# Fitting an antibody Fv to a helical face of a Myb/SANT-like protein

This site asks a binder to cover small hydrophobic side chains on a helical surface while accommodating the glutamines, histidines and lysines among them. The target is Myb/SANT-like DNA-binding domain-containing protein 3 from Pleocyemata. All structures and effects on binding described here are computed by a predictive model, not measured.

Target sequence: MAEYGEGAEGRRKWFIPYEKKVLTALIEQHKDVVECKKRDGASNREKEKVWEVIAAQFSAHPSTQARTSRELRRCWENMKARAKKALDR

Starting Fv: VH: QVQLQESGPGLVKPSETLSLTCTVSGYSNTFLVSWNWIRQPFGKGLEWMGYIDDNGRTNFNPSLKNRVTISRDTSKNQFSLKLSSVTAADTAVYYCARSFLGLNFDYWGQGTTVTVSS VL: DIQMTQSPSSLSASVGDRVTITCRASQDIKKWLNWYQQKPGKAPKLLIYYASTLESGVPSRFSGSGSGTDYTFTISSLQPEDIATYFCQQSYSIPVTFGGGTKLEIK

Computed backbone of the complex, before any changes:
Amino acid sequence: MAEYGEGAEGRRKWFIPYEKKVLTALIEQHKDVVECKKRDGASNREKEKVWEVIAAQFSAHPSTQARTSRELRRCWENMKARAKKALDR
Amino acid sequence: QVQLQESGPGLVKPSETLSLTCTVSGYSNTFLVSWNWIRQPFGKGLEWMGYIDDNGRTNFNPSLKNRVTISRDTSKNQFSLKLSSVTAADTAVYYCARSFLGLNFDYWGQGTTVTVSS
Amino acid sequence: DIQMTQSPSSLSASVGDRVTITCRASQDIKKWLNWYQQKPGKAPKLLIYYASTLESGVPSRFSGSGSGTDYTFTISSLQPEDIATYFCQQSYSIPVTFGGGTKLEIK
């Protein structure tokens, strides 16, 4: 359940495909906040709170390496950019 | 939306096995989902009984002393509870519930009352 | 097992009052604490997860806070439809455990 993996020592630089699958599932659960287009201060604070929850959920998974909210958010932005590039071809 | 519905007998005799089924309907992506049984004796708090996850792995509350079995039938979108050797102390409302990564119970069935009586 | 001590066990308040319920864990649960509302004859409904995050569709008068072992649930202005029993629940370790509940009544 809330099982903490040993993710601190020997951390991988990049995400493996399973970790991206986990991240995608977490984002889908929080999609209405994560993908909100509003840019006001209240909306940005709510997004930050949700990314902290996603980071906690991701890091609790036994098959994932612990990651910060910043790392996961960056991973998500890169995944979106790659998907958009593939679509434009 | 995901919907859960418990079914099974409302009356079970002491020493017999309680058997319940939860039917899951609506959109049912099972990735990272755990399917739980939670019970509530009348006038008392909630007790988590165990789960089965999307890989078929189970975990049970040790307080139930290996009397619990949880299984799933993915072809029918169902999961089931068996509780052996029941006593009057097992009289409760039984809920099935979904959790995501085992962290919070976001969907619950309506609950079904099971009475253990001679 | 992680014991969840919830207080008070019952509470009577007037419409418009600020209501506070507390939950204490027997060890640090790292904000893995949820709050549920249960109306008579109904299943529990998730209100707040990870100590302070509102579930989608939950009115903003509900809030949660806390860290470590001490957690607080607040209704900023009590409404008649808030009559229910409220439970905390930790998901830090197996077995998942719940607080004893707080029965909330309107004066």
């Amino acid at each position: 359940m809330a099982e903490y993996g040993e993710g601190a020592e020997g951390r991988r630089k990049w995400f493996i495909p399973y970790e991206k699958k986990v991240l995608t599932a977490l984002i889908e659960q929080h999609k209405d906040v994560v993908e909100c287009k509003k840019r006001d201060g209240a909306s940005n604070r709510e997004k930050e709170k949700v990314w902290e929850v996603i980071a906690a959920q991701f890091s609790a998974h036994p098959s994932t390496q612990a990651r910060t909210s910043r790392e996961l958010r960056r991973c998500w932005e890169n995944m979106k950019a790659r998907a958009k590039k593939a679509l434009d071809r | 939306q995901v919907q859960l519905q418990e079914s099974g007998p409302g009356l079970v005799k002491p020493s017999e096995t309680l058997s319940l089924t939860c039917t899951v309907s609506g959109y049912s992506n099972t990735f990272l989902v755990s399917w739980n049984w939670i019970r509530q004796p009348f006038g008392k708090g909630l007790e988590w009984m165990g789960y089965i996850d999307d890989n078929g792995r189970t975990n049970f509350n040790p307080s139930l002393k290996n009397r619990v079995t949880i299984s799933r039938d993915t072809s029918k979108n169902q999961f089931s509870l068996k509780l052996s050797s029941v006593t009057a102390a097992d009289t409760a409302v039984y809920y099935c519930a979904r959790s995501f990564l085992g962290l919070n119970f976001d969907y619950w069935g309506q609950g079904t009352t099971v009475t253990v009586s001679s | 097992d992680i014991q969840m001590t919830q207080s008070p066990s019952s509470l009577s308040a007037s419409v418009g009052d600020r209501v506070t319920i507390t939950c204490r864990a027997s060890q640090d649960i790292k904000k893995w604490l949820n709050w549920y509302q249960q109306k008579p004859g109904k299943a529990p409904k998730l209100l707040i997860y990870y100590a302070s995050t509102l579930e989608s569709g939950v009115p903003s008068r509900f809030s949660g806070s806390g860290s470590g072992t001490d957690y607080t649930f607040t209704i900023s202005s009590l409404q008649p439809e808030d009559i229910a029993t409220y439970f905390c629940q930790q998901s830090y370790s197996i077995p998942v455990t719940f607080g004893g509940g707080t029965k909330l009544e309107i004066k």

Numbering is sequential along each chain and follows no antibody scheme. The parent sequence is the best design at each stage.

## Design 1

Heavy-chain Phe31→Tyr is paired with light-chain Tyr50→Leu. The phenylalanine lies against target Tyr18, Lys21, Val22 and Ala25, and the tyrosine against target Val53 and Ala56.

The design is predicted to bind far worse and has no reliable pose. Either the added hydroxyl or the lost ring could be responsible.

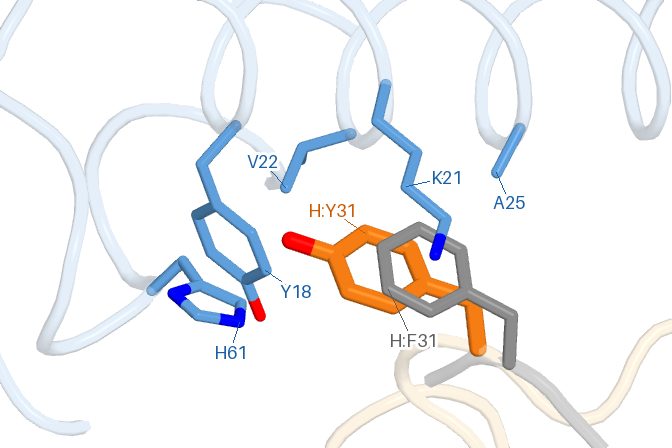
Heavy-chain Phe31→Tyr is overlaid on the parent pose near target Tyr18, Lys21, Val22 and Ala25, with the old side chain gray, the new orange and the target blue. In every panel, a dashed line is a polar contact in that particular model; a bond that most other predictions lack is treated as absent in the text.

## Design 2

Heavy-chain Phe100→Ser removes a CDR-H3 ring that rests on target Ala25, Leu26 and Gln29.

This mutation is predicted to diminish binding. The pose is uncertain, but serine is probably too small and polar to cover this patch.

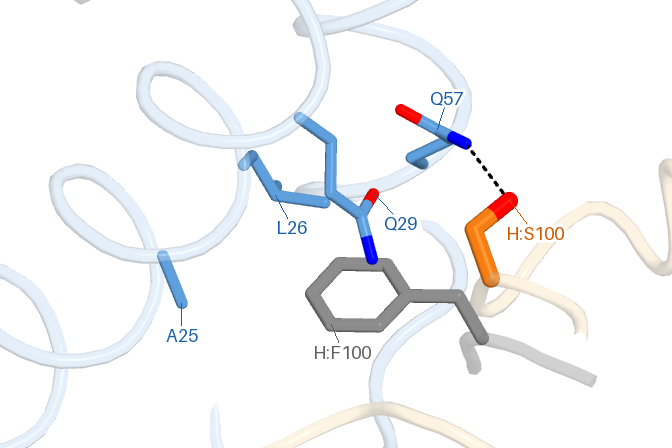
Heavy-chain Phe100→Ser is shown with target Ala25, Leu26, Gln29 and Gln57.

## Design 3

Heavy-chain Asp106→Glu accompanies light-chain Lys30→Val/Tyr49→Asn. Asp106 grazes target Gln29, and Lys30 has no stable contact. Framework Tyr49 hydrogen-bonds to target His30 and packs against target His30 and Val53.

The combination scores far below the parent sequence and cannot be placed reliably. Losing the Tyr49 ring is a plausible cause, though it is not isolated.

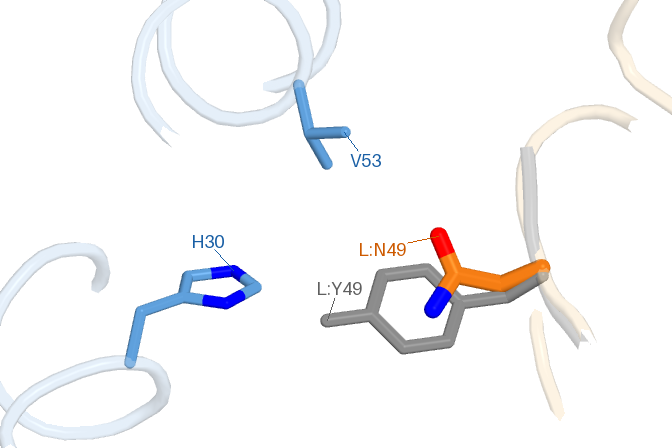
Light-chain Tyr49→Asn is overlaid on the parent pose beside target His30 and Val53.

## Design 4

Heavy-chain Leu101→Phe joins light-chain Ser52→Asp/Thr53→Val. Leu101 contacts target Gln57 and His61, while the two CDR-L2 residues only brush target Lys49 and Val53, respectively.

Together they are predicted to boost binding, and this becomes the parent sequence. Phe101 keeps the leucine's partners and adds target Ala60. Asp52 forms a backbone hydrogen bond with target Lys49, and light-chain Val53 packs against target Lys49 and Val53. Broader nonpolar coverage may explain the gain, but no single mutation can be credited.

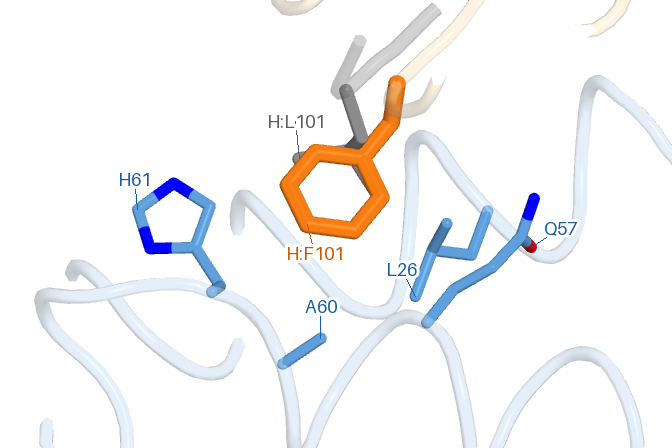
Heavy-chain Leu101→Phe is shown among target Leu26, Gln57, Ala60 and His61.

## Design 5

Heavy-chain Ser99→Gln changes a CDR-H3 residue with no lasting target contact.

The design is superior by the score and is carried forward. Gln99 also stays off the target. Heavy-chain Leu103 reaches target Val53, while heavy-chain Phe100 loses its packing on target Ala25, light-chain Val53 its packing on target Lys49, and light-chain Tyr49 its hydrogen bond to target His30. These shifts do not explain the gain.

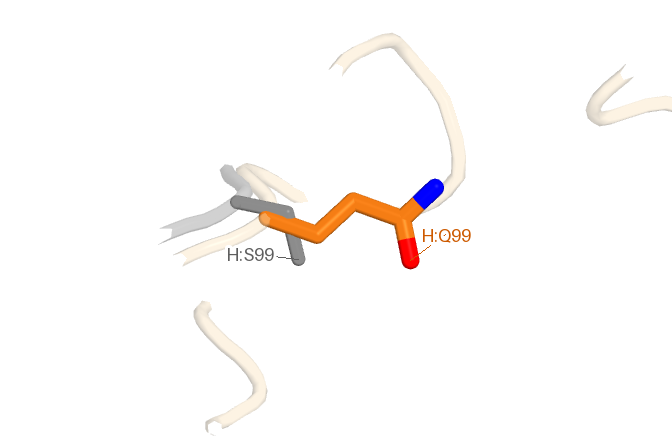
Heavy-chain Ser99→Gln is shown with no target residue near enough to draw.

## Design 6

Heavy-chain Phe31→Val/Phe100→Ile comes with light-chain Tyr50→Trp. Phe31 covers target Tyr18, Lys21, Val22 and Ala25, Phe100 meets target Leu26 and Gln29, and Tyr50 lies on target Val53 and Ala56.

The set is predicted to be very harmful, and no dependable pose emerges. Branched aliphatic side chains may substitute poorly for flat rings, or tryptophan may be too bulky.

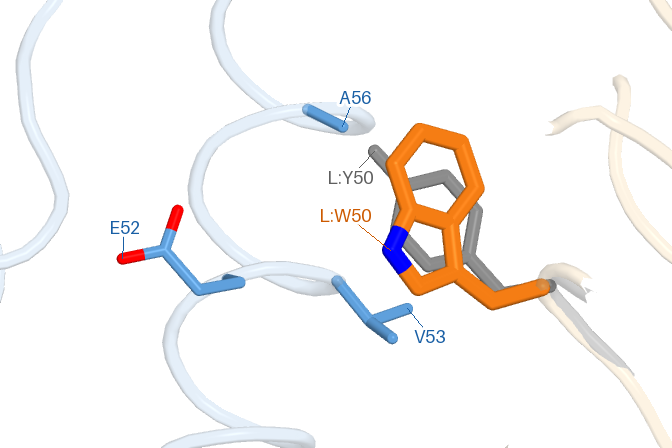
Light-chain Tyr50→Trp is overlaid on the parent pose near target Glu52, Val53 and Ala56.

## Design 7

The mutations are heavy-chain Leu32→Phe/Phe101→Tyr/Leu103→Tyr. Leu32 skims target Val22, Ala25, Leu26 and His61. Phe101 contacts target Gln57, Ala60 and His61, and Leu103 contacts target Val53 and Gln57.

This design scores far below the parent sequence, with its placement unresolved. Every replacement is larger, so crowding is a reasonable guess.

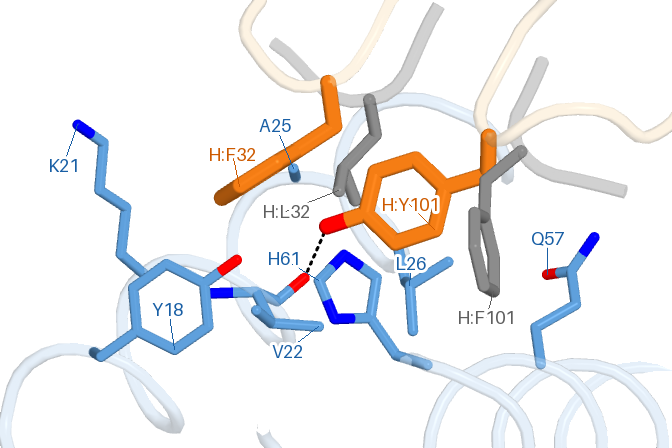
Heavy-chain Leu32→Phe/Phe101→Tyr is shown with target residues including Val22, Leu26, Gln57 and His61.

## Design 8

Light-chain Tyr49→Phe/Asp52→Asn removes a hydroxyl and a charge. Tyr49 sits against target His30 and Val53, and Asp52 has the backbone hydrogen bond to target Lys49.

The pair is predicted to be harmless but no real improvement, so the parent sequence stays. Both positions keep their contacts. Asn52 and light-chain Val53 gain packing on target Lys49, while heavy-chain Leu103 loses target Gln57. Neither the hydroxyl nor the charge appears essential.

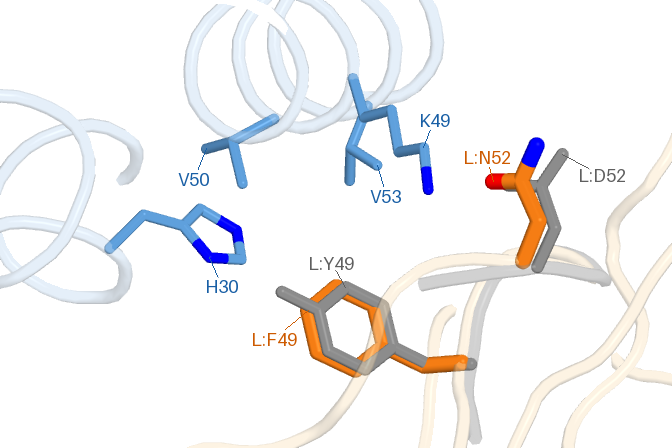
Light-chain Tyr49→Phe/Asp52→Asn is shown with target His30, Lys49, Val50 and Val53.

## Design 9

Heavy-chain Asn55→Lys/Gly102→Leu alters CDR-H2 and CDR-H3 positions that make no consistent target contact.

The result is predicted to bind better and becomes the parent sequence. Leu102 packs against target Gln57, while Lys55 finds no partner. Heavy-chain Phe100 regains target Ala25, and heavy-chain Leu103 trades target Val53 for His30. Leucine may add surface or restrain the loop, although the lysine could also contribute.

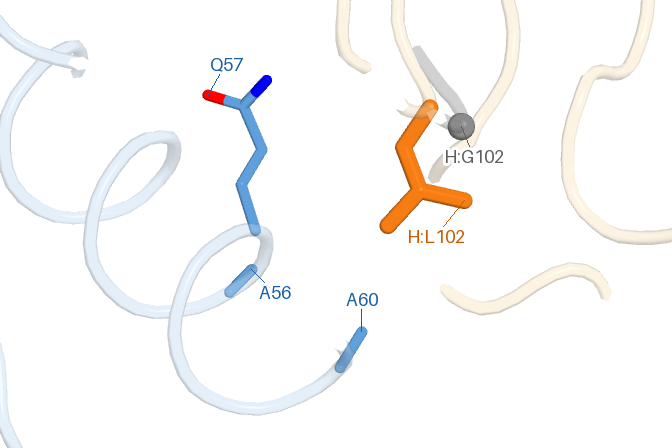
Heavy-chain Gly102→Leu is shown beside target Ala56, Gln57 and Ala60.

## Design 10

Heavy-chain Phe31→Thr/Phe100→His is combined with light-chain Asp52→Gly. The two rings cover the target helix from Tyr18 to Gln29, and Asp52 has its backbone bond to target Lys49.

The design is inferior by the score. Thr31 retains only target Ala25, His100 packs and hydrogen-bonds only with target Gln29, and Gly52 merely grazes target Lys49. Among other shifts, heavy-chain Leu32 gains target Val22 and Leu26, and heavy-chain Arg98 loses a hydrogen bond to target Gln29. The new contacts apparently cannot repay the lost hydrophobic coverage.

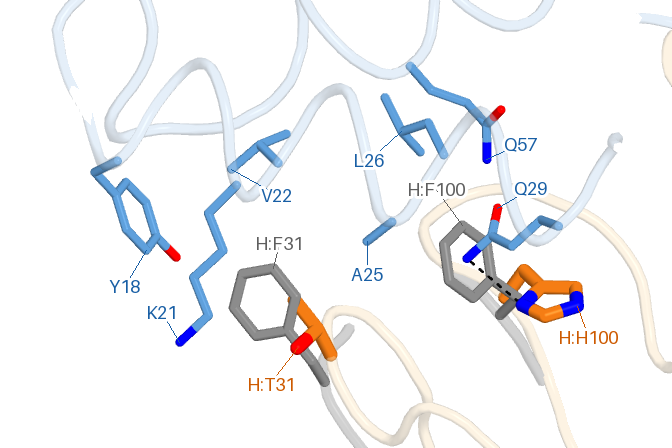
Heavy-chain Phe31→Thr/Phe100→His is shown with target residues including Tyr18, Val22, Ala25, Leu26 and Gln29.

## Design 11

Heavy-chain Leu32→Ile/Phe100→Leu keeps both positions nonpolar. Leu32 lightly touches target Val22, Ala25, Leu26 and His61, and Phe100 covers target Ala25, Leu26 and Gln29.

These mutations are predicted to diminish binding sharply, leaving no trustworthy pose. Shape, beyond hydrophobicity, seems to matter at one or both positions.

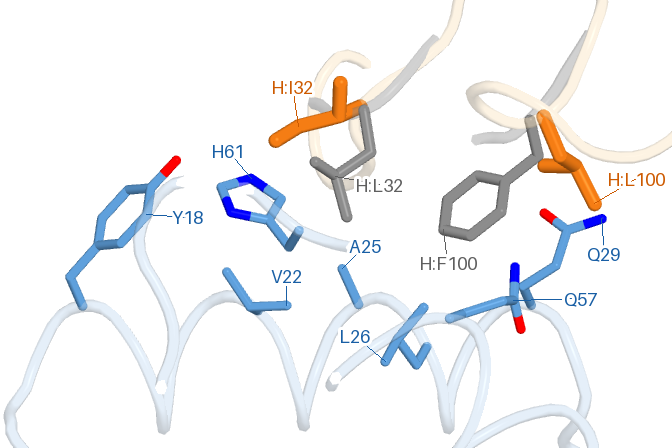
Heavy-chain Leu32→Ile/Phe100→Leu is overlaid on the parent pose near target Val22, Ala25, Leu26 and Gln29.

## Design 12

Heavy-chain Leu32→Phe/Arg98→Ser/Phe100→Tyr changes the same two positions near target Ala25 and Leu26, plus the arginine that hydrogen-bonds to target Gln29.

The design is far inferior by the score, and its contacts cannot be read with confidence. Added bulk, a lost polar partner, or both may be at fault.

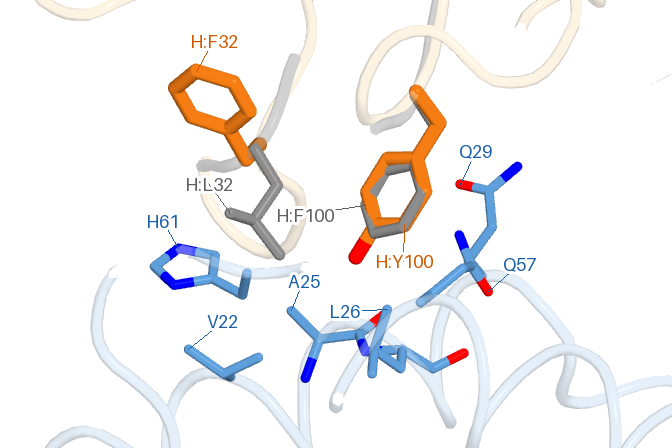
Heavy-chain Leu32→Phe/Phe100→Tyr is overlaid on the parent pose near target Val22, Ala25, Leu26 and Gln29.

## Design 13

Heavy-chain Ser34→Thr/Asn104→Gly joins light-chain Glu55→Gln. None of the original residues touches the target steadily.

The set is predicted to be helpful and is carried forward. The new residues likewise lack stable contacts, and heavy-chain Leu102 loosens from target Gln57. The contacts do not explain the gain, which may arise indirectly through loop shape.

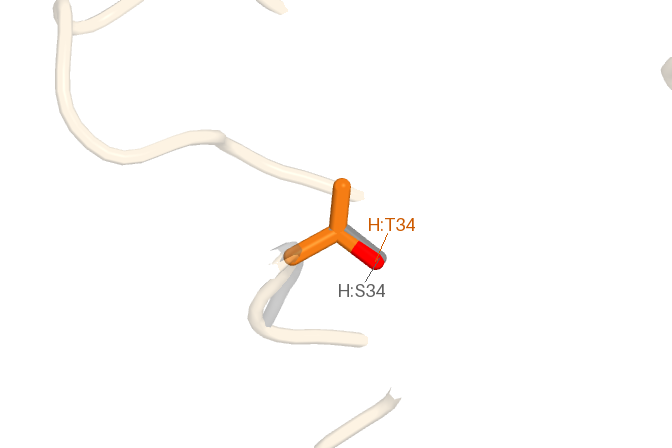
Heavy-chain Ser34→Thr is shown with no target residue within drawing range.

## Design 14

Heavy-chain Phe100→His/Leu103→Ala accompanies light-chain Val53→Trp. Phe100 contacts target Ala25, Leu26 and Gln29, and Leu103 contacts target Gln29, His30 and Gln57. The valine only brushes target Lys49, Val50 and Val53.

This design is predicted to bind much worse. Trp53 spreads over target Val33, Glu46, Lys49, Val50 and Val53, but Ala103 scarcely reaches the target. His100 hydrogen-bonds to target Gln29 and gives up Ala25, while heavy-chain Arg98 and Asp106 lose their bonds to that glutamine. Light-chain Tyr49 also loses target Val53. Extra peripheral packing seems unable to offset a disrupted center.

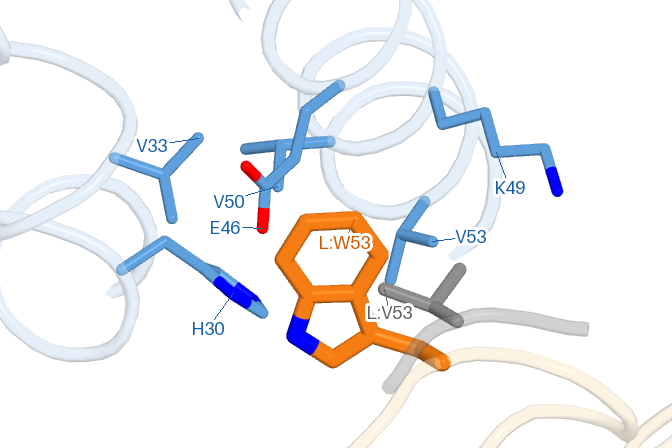
Light-chain Val53→Trp is shown with target His30, Val33, Glu46, Lys49, Val50 and Val53.

## Design 15

Heavy-chain Leu102→Gly/Gly104→Asn and light-chain Asp52→Ser restore starting residues. Leu102 grazes target Gln57 and Ala60, Gly104 has no regular partner, and Asp52 has its backbone bond to target Lys49.

The reversion scores below the parent sequence. Ser52 keeps that bond, while Gly102 and Asn104 make no stable contact. Heavy-chain Phe101 gains target Leu26 but loses Ala60 and a backbone hydrogen bond to Gln57, and heavy-chain Leu103 loses target Gln29. This suggests a less favorable seating of CDR-H3.

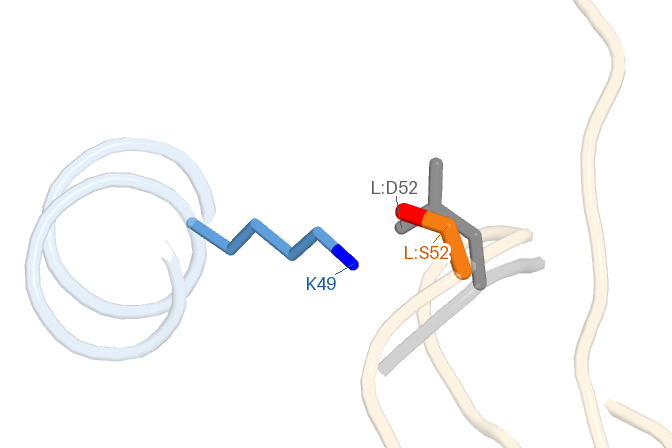
Light-chain Asp52→Ser is shown beside target Lys49.

## Design 16

Heavy-chain Phe31→Leu is paired with light-chain Tyr50→Arg. Phe31 rests on target Tyr18, Lys21, Val22 and Ala25, and Tyr50 on target Val53 and Ala56.

The pair is predicted to be strongly harmful, with no reliable pose. Leucine may cover too little, and charged arginine may be ill suited to a valine and alanine patch.

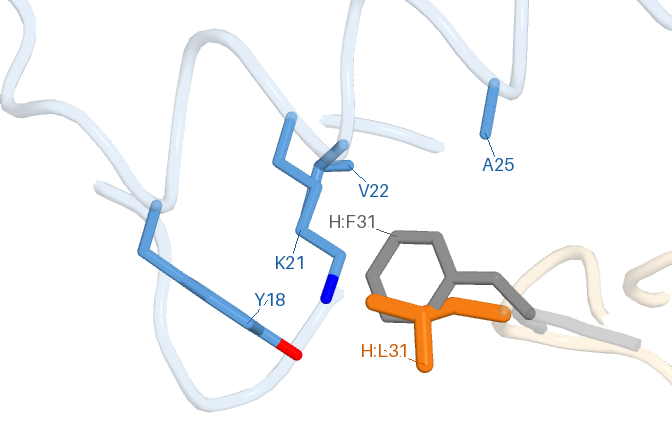
Heavy-chain Phe31→Leu is overlaid on the parent pose near target Tyr18, Lys21, Val22 and Ala25.

## Design 17

Light-chain Trp32→Thr/Val53→Ile replaces an indole lying on target Ala56 and Gln57 and a valine skimming target Lys49, Val50 and Val53.

The design scores far below the parent sequence. Ile53 packs where the valine only skims, but Thr32 has no steady contact. The backbone hydrogen bond to target Gln57 moves from heavy-chain Phe101 to Leu102, and heavy-chain Leu103 loses target Gln29 and His30. The missing indole is the likelier cause, perhaps because it also supports CDR-H3.

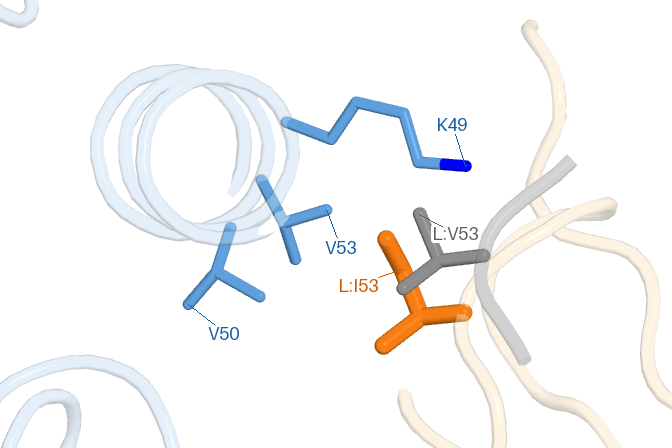
Light-chain Val53→Ile is shown with target Lys49, Val50 and Val53.

## The resulting design and what the target wants

Design 13 is the best overall. It has a confidently modelled interface and is predicted to bind far better than the start. It carries heavy-chain Ser34→Thr/Asn55→Lys/Ser99→Gln/Leu101→Phe/Gly102→Leu/Asn104→Gly and light-chain Ser52→Asp/Thr53→Val/Glu55→Gln.

Final Fv: VH: QVQLQESGPGLVKPSETLSLTCTVSGYSNTFLVTWNWIRQPFGKGLEWMGYIDDKGRTNFNPSLKNRVTISRDTSKNQFSLKLSSVTAADTAVYYCARQFFLLGFDYWGQGTTVTVSS VL: DIQMTQSPSSLSASVGDRVTITCRASQDIKKWLNWYQQKPGKAPKLLIYYADVLQSGVPSRFSGSGSGTDYTFTISSLQPEDIATYFCQQSYSIPVTFGGGTKLEIK

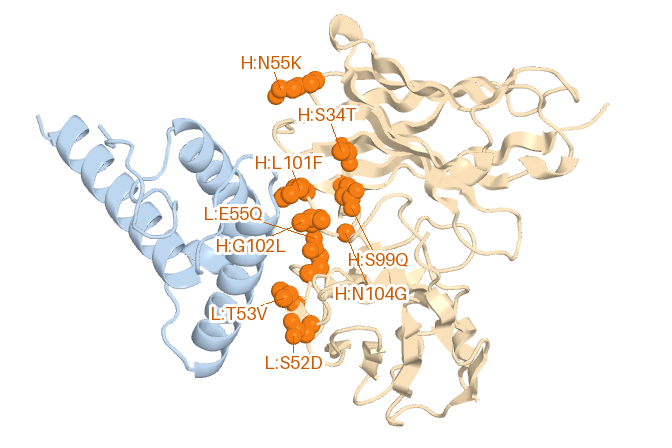
The final complex shows the target in pale blue and the binder in pale orange, with side chains that differ from the start as orange spheres.

The predictions favor aromatic rings laid over the target's small nonpolar residues. Heavy-chain Phe31 and Phe100 cover the target helix from Tyr18 to Gln29, and heavy-chain Phe101 covers target Gln57, Ala60 and His61. Light-chain Trp32, Tyr49 and Tyr50 together cover target His30, Val53, Ala56 and Gln57. Of these positions, only heavy-chain 100 is tested alone, so the others rest on combined mutations.

Between the rings, the predictions favor heavy-chain Leu103 spanning target Gln29, His30 and Gln57, with heavy-chain Arg98 and Asp106 hydrogen-bonding to target Gln29. Light-chain position 49 accepts phenylalanine, and light-chain position 52 can keep its backbone bond to target Lys49 without a negative charge. Residues outside the contact surface also deserve attention, as heavy-chain Gln99 shows.

The predictions disfavor designs that swap the contact rings for small, polar or aliphatic side chains, or that trade central contacts for peripheral ones. Even tyrosine at heavy-chain 31, 100 or 101, or a replacement for heavy-chain Leu32, appears only in designs predicted to bind far worse.